# Shaping a nanobody against a bacterial acylphosphatase

The target is a bacterial acylphosphatase: MQHVHLLVKGRVQGVGFRFSAQQKAKEFNITGWVRNRNDGSVEIEAEGQDEDMTSFIEAIKQGPSPYAKITDVDIDEASTLEGYKAFDIK

The starting binder is a 116-residue nanobody: QLQLVESGGGLVQAGGSMRLSCAASGSIRYYVIGWHRQAPGKQRELVAAIDDRGTKYDDSVKGRFTISRDNTKNTVYLQMNSLKVEDTAVYYCARWLSWNRPPDYWGQGTQVTVSS

Predicted starting complex, target first:
Amino acid sequence: MQHVHLLVKGRVQGVGFRFSAQQKAKEFNITGWVRNRNDGSVEIEAEGQDEDMTSFIEAIKQGPSPYAKITDVDIDEASTLEGYKAFDIK
Amino acid sequence: QLQLVESGGGLVQAGGSMRLSCAASGSIRYYVIGWHRQAPGKQRELVAAIDDRGTKYDDSVKGRFTISRDNTKNTVYLQMNSLKVEDTAVYYCARWLSWNRPPDYWGQGTQVTVSS
């Protein structure tokens, strides 16, 4: 069971990214949330099983929306779970 | 800023073994981490790399070198066996986001010298 924070950089706002990330989270049984940041990045909190998390992060790296252009993803692991129950768009 | 620090290099006789380590100052689990080498007068070339799903090796080192990692220590290792004089190079640890992208962080490098 993993708790991961992602900061997604690039042309990632206004391109359907948050909706597409939510759909990928549902596909891989990931809970957490996604939000736009004022600096143009997209922030994700994600919790799930190890294999599911690997698949989710790979989908994020590839750009879950066809119009997104990802230049970098800062990925950090947390030591404790928050216990998210769904994957919300904030 | 992510820092990568190589260790374990030095002088070894041909046919010998050596283990390189690369300690990262941050998480490595969800990235590609690997080793490049640069011999005098040559371009820096990939030696071996690892992510959650697999490993990749240059053909010249297959069967002789093994890459591994310890995500709890944020450390990657290169076990080098059956060393040859042509393995002499500066070995650099590198991290990148995915296999289809160039490395985004590099270590300072560690010298490996294989004497006949």

The site on the target combines a helical face, including Thr54, Ile57, Glu58 and Lys61, with strand residues Gln2, Val4, Ile70 to Ile75, and Glu77. All three binding loops of the nanobody, CDR1 to CDR3, reach it. Numbering is sequential along each chain and follows no antibody scheme. All structures and outcomes here are computed, not measured.

## Candidate 1

I28V with N100D appears to have no effect on predicted binding. Binder position 28 makes no steady contact before or after, and Asp100 gives up only a grazing touch on target Gln62. The starting design remains the current lead.

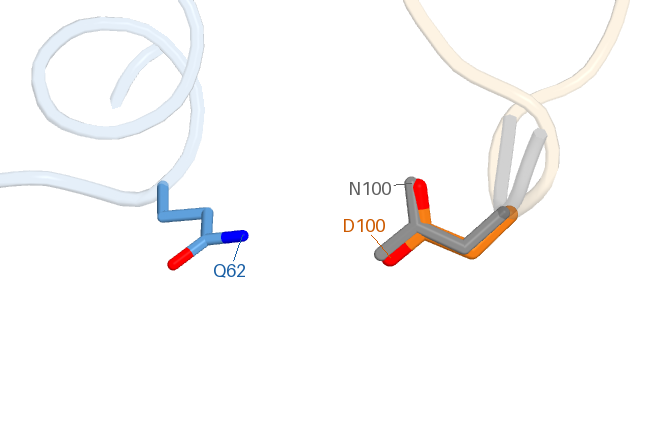
N100D beside target Gln62, with the old side chain gray, the new one orange and target residues blue. Only one of the repeated predictions is pictured each time, with dashes for its possible hydrogen bonds; a bond that most other predictions lack is treated as absent in the text.

## Candidate 2

Predicted binding with Y30M, Y31N and R53I worsens sharply, and no reliable pose emerges. In the current lead, CDR1's Tyr30 rests against target Val4, Met53, Ile57, Ile75 and Glu77, while its neighbor Tyr31 hydrogen-bonds to the target backbone at Val73 and Ile75. Losing both rings plausibly removes an anchor.

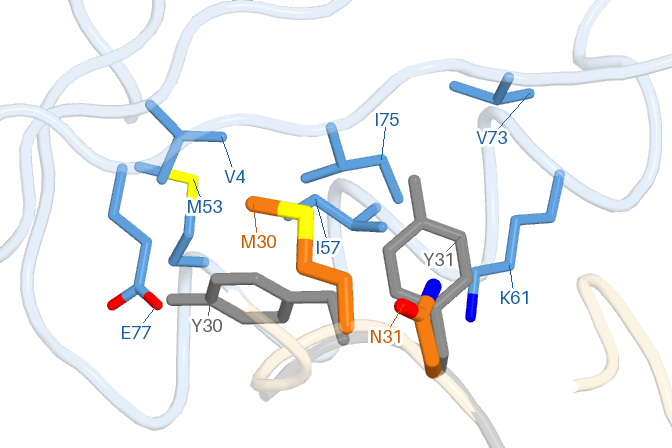
Y30M and Y31N laid onto the earlier pose, with target Val4, Met53, Ile57, Val73 and Ile75.

## Candidate 3

Y30L with D52E leaves the modelled hold on the target far looser, with no dependable pose. Leucine may cover the nonpolar patch less well than binder Tyr30, and the longer glutamate may miss binder Asp52's hydrogen bond to target Thr54.

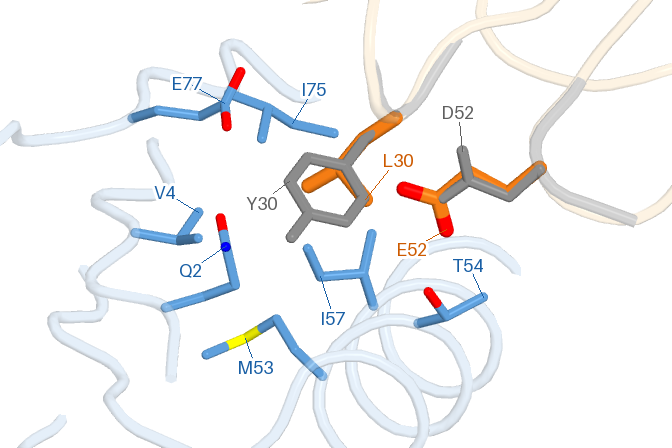
Y30L and D52E laid onto the earlier pose, with target Val4, Thr54, Ile57 and Ile75.

## Candidate 4

Against the current lead, the set Y31K, N100R and R101S likely loses heavily on predicted binding. Its placement is uncertain. Binder Tyr31 and Arg101 both hydrogen-bond to the target's strand backbone, the latter at Ile70 and Thr71, so replacing them may release that strand.

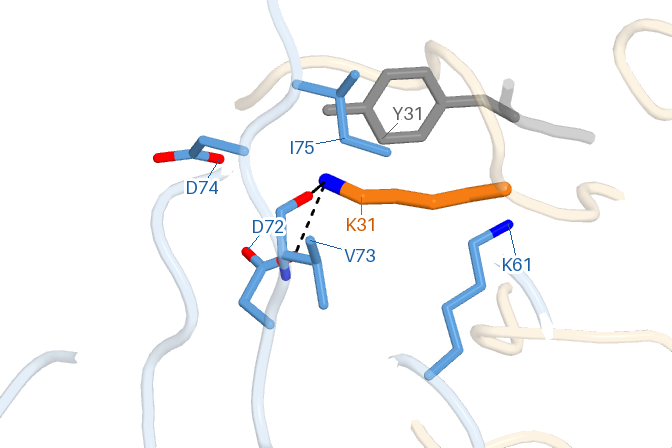
Y31K near target Lys61 and Asp72 to Ile75.

## Candidate 5

R29H, Y31S and L97Q appear to impair predicted binding severely, leaving no trustworthy pose. Besides Tyr31, the binder gives up Arg29, which forms a salt bridge with target Glu77, and Leu97, which lies against target Lys61, Asp72 and Val73. Any of these losses could matter.

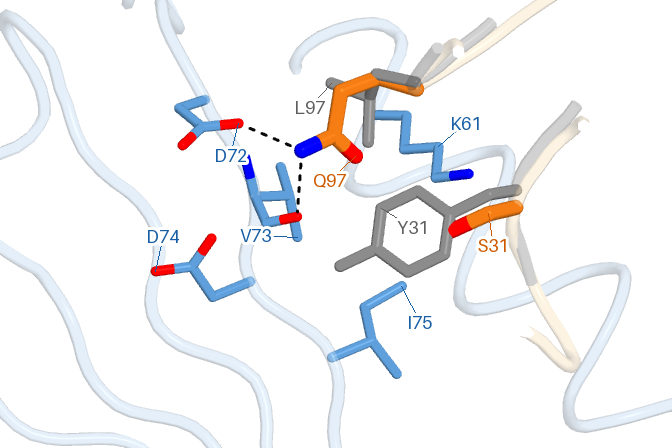
L97Q and Y31S near target Lys61 and Asp72 to Ile75.

## Candidate 6

Computed binding with Y30V and Y31W worsens, and the pose shifts. Binder Val30 now sits against target Thr54, Ile57 and Glu58, while binder Trp31 meets Ile57 and lacks the tyrosine's backbone hydrogen bonds. Losing the strand contacts at both positions may explain the decline.

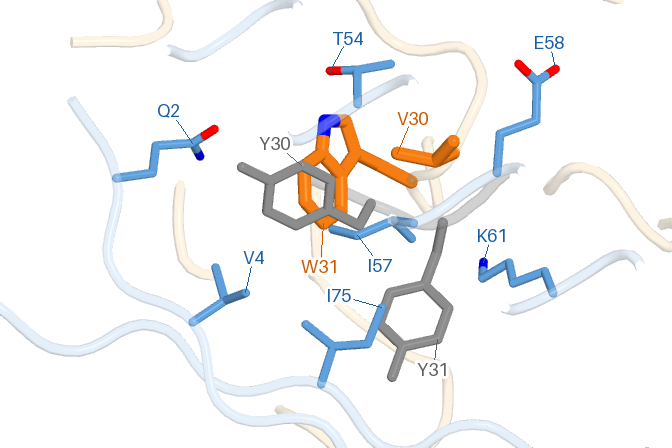
Y30V and Y31W with target Thr54, Ile57, Glu58 and Ile75.

## Candidate 7

D52L leaves the predicted hold tighter. This CDR2 position trades a hydrogen bond to target Thr54 for a faint touch, and binder Leu97 loses its packing against target Asp72, so the contacts do not explain the gain. Perhaps it helps to remove a charge that is costly to bury, especially beside a helix bearing target Glu58. This becomes the current lead.

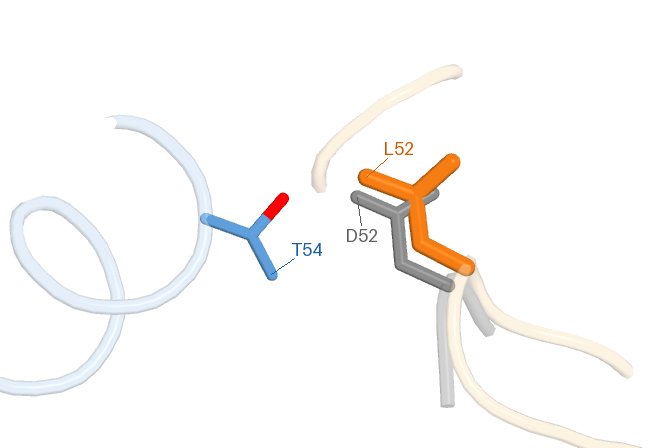
D52L beside target Thr54.

## Candidate 8

Against the current lead, L52V with W96R likely wins on predicted binding. Binder Val52 still only brushes target Thr54, and position 96 in CDR3 has no steady contact either way. However, binder Arg95 gains a salt bridge to target Asp72, and binder Leu97 regains its packing there, suggesting an indirect effect on the loop. Both changes carry forward.

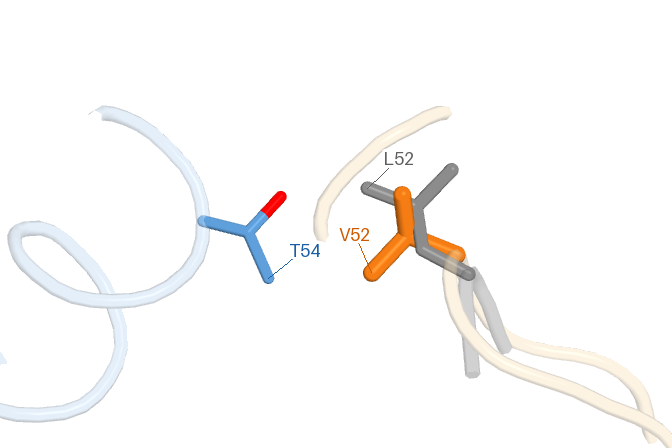
L52V beside target Thr54.

## Candidate 9

I28V alone appears to leave predicted binding unchanged. Neither side chain at this CDR1 position steadily touches the target, which may be why trimming a methyl group matters little. The change is not kept.

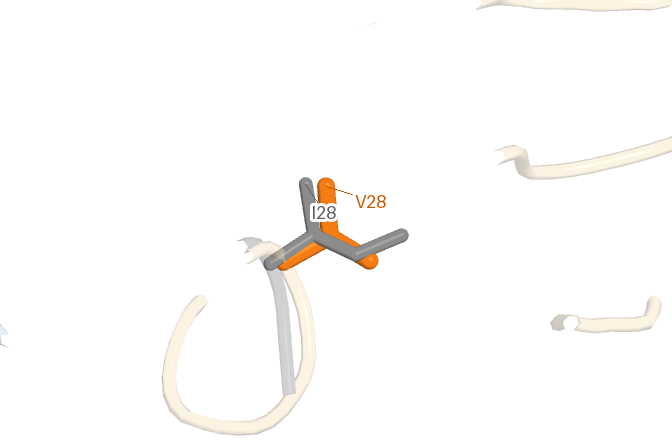
I28V, with no target residue close enough to draw.

## Candidate 10

Modelled binding with I33M holds. Flexible methionine, like the branched isoleucine it replaces in CDR1, finds no lasting target contact. The current lead stays.

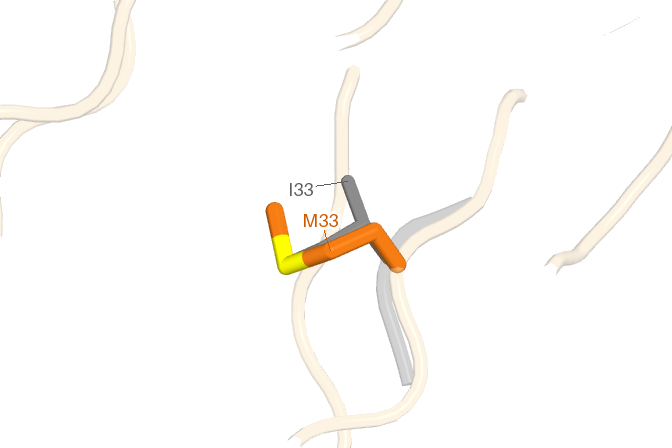
I33M, with no target residue close enough to draw.

## Candidate 11

R29S with R101L leaves the expected hold far looser. Binder Ser29 hydrogen-bonds to target Glu77 but cannot replace arginine's salt bridge and packing. Binder Leu101 has no side-chain donor for the backbone of target Ile70, and a hydrogen bond that the current lead makes from Tyr30 to target Gln2 also disappears. These polar losses probably add up.

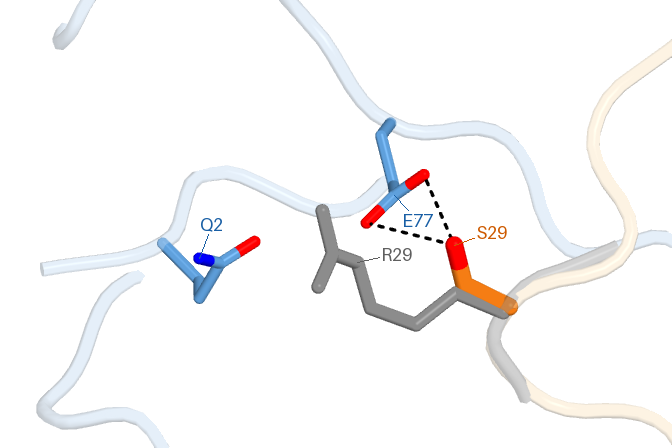
R29S with target Gln2 and Glu77.

## Candidate 12

Against the current lead, the set Y30F, V52L and R53L likely loses by a wide margin on predicted binding. Binder Phe30 lacks the hydroxyl to bond with target Gln2, and its packing shrinks to target Ile57 and Ile75. Binder Leu53 forfeits arginine's packing against target Thr54 and its salt bridge to Glu58, while binder position 52 still grazes Thr54. Binder Ser27 also loses its hydrogen bond to target Glu77, so both loops may contribute.

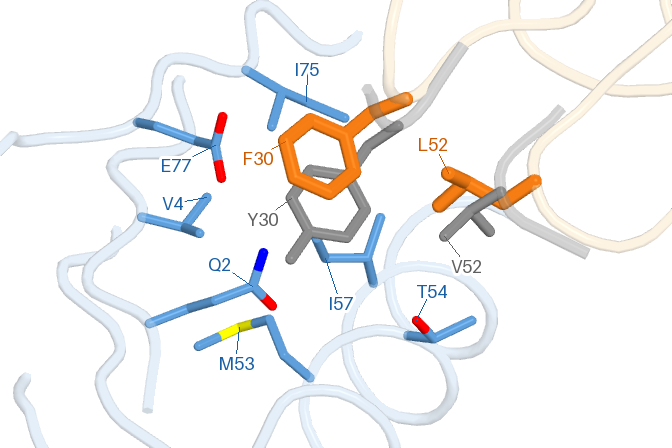
Y30F and V52L with target Gln2, Thr54, Ile57, Ile75 and Glu77.

## Candidate 13

N100D alone appears to make no difference to computed binding. Neither residue at this CDR3 position holds a target contact, which presumably lets the new charge be tolerated. The current lead stays.

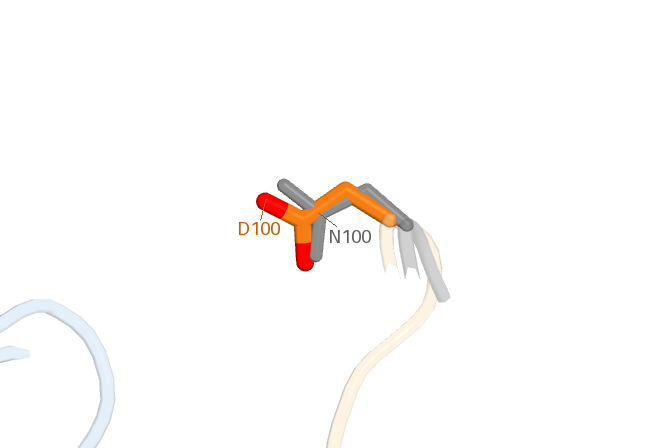
N100D, with no target residue close enough to draw.

## Candidate 14

Predicted binding with I33M, V52P and N100D improves. Binder Pro52 settles against target Thr54, which valine only brushes, and binder Arg29 gains packing and a hydrogen bond with target Gln2. The other two changes make no steady contact and each ties alone. That points toward proline, whose rigid ring may shape CDR2, though a joint effect remains possible. All three carry forward.

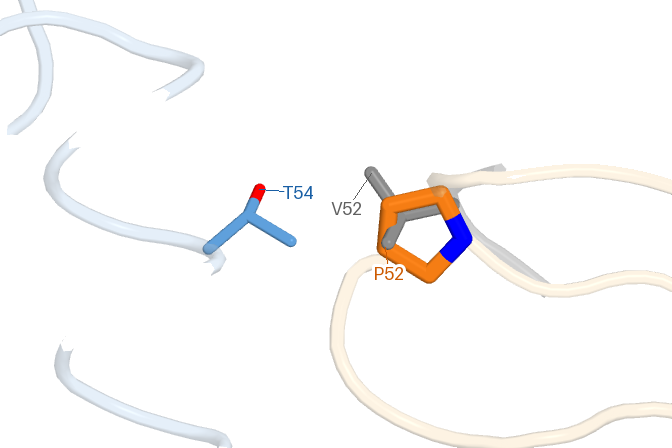
V52P beside target Thr54.

## Candidate 15

Y30F with L97V leaves the modelled hold much looser. Binder Phe30 keeps most of its packing, but both it and binder Arg29 lose their hydrogen bonds to target Gln2. The shorter binder Val97 no longer reaches target Asp72. The missing hydroxyl and the reduced reach are both plausible causes.

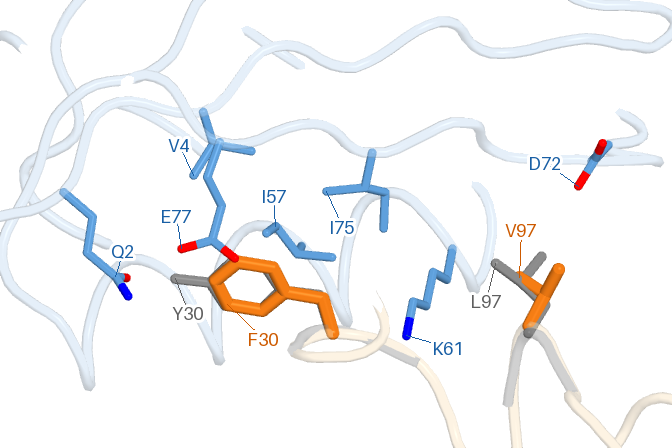
Y30F and L97V with target Gln2, Ile57, Lys61, Asp72 and Ile75.

## Candidate 16

Against the current lead, the set R53P, L97H and R101L likely loses badly on predicted binding, and no credible pose is found. The changes remove binder Arg53, which bonds to target Ser55 and Glu58, along with two CDR3 side chains that engage the strand. Support may therefore fail on both sides of the site.

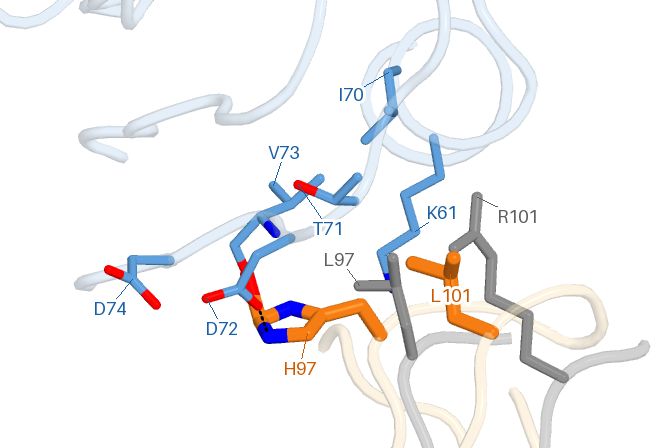
L97H and R101L with target Lys61 and Ile70 to Asp74.

## The final design

Candidate 14 is the best overall, carrying I33M, D52P, W96R and N100D relative to the start. Its predicted binding is far better than the starting design's, and its interface is modelled with confidence.

Its sequence is: QLQLVESGGGLVQAGGSMRLSCAASGSIRYYVMGWHRQAPGKQRELVAAIDPRGTKYDDSVKGRFTISRDNTKNTVYLQMNSLKVEDTAVYYCARRLSWDRPPDYWGQGTQVTVSS

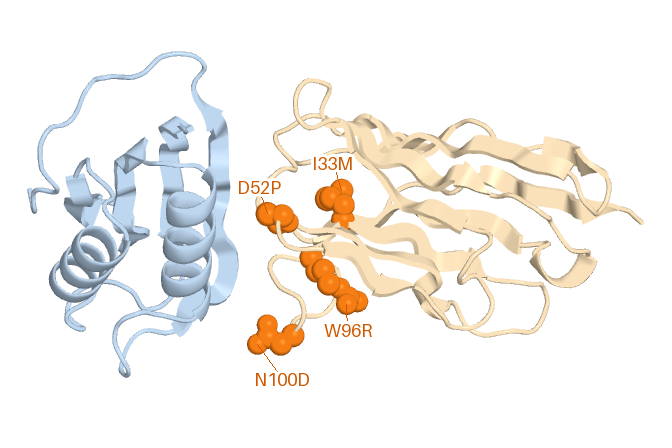
The final complex, with the target pale blue, the binder pale orange and side chains that differ from the start as orange spheres.

## What this target wants

The predictions favor tyrosines at binder positions 30 and 31, combining ring packing with hydrogen bonds. The first spans the target's nonpolar patch between helix and strands and reaches Gln2, while the second binds the strand backbone. Binder Leu97 adds packing around target Val73.

Around this core, they favor binder arginines at 29, 53 and 95, paired with target Glu77, Glu58 and Asp72 respectively, and at 101, bonded to the backbone of target Ile70. At binder position 52 they prefer a nonpolar residue to aspartate, with proline in the best design. Binder positions 28, 33 and 100 tolerate the modest changes tried singly.

The predictions argue against replacing the binder's Tyr30, Tyr31, Leu97 or its arginines at 29, 53 and 101. Every candidate that does so fares worse, although each carries several changes, so the weight of any one of these residues remains an inference.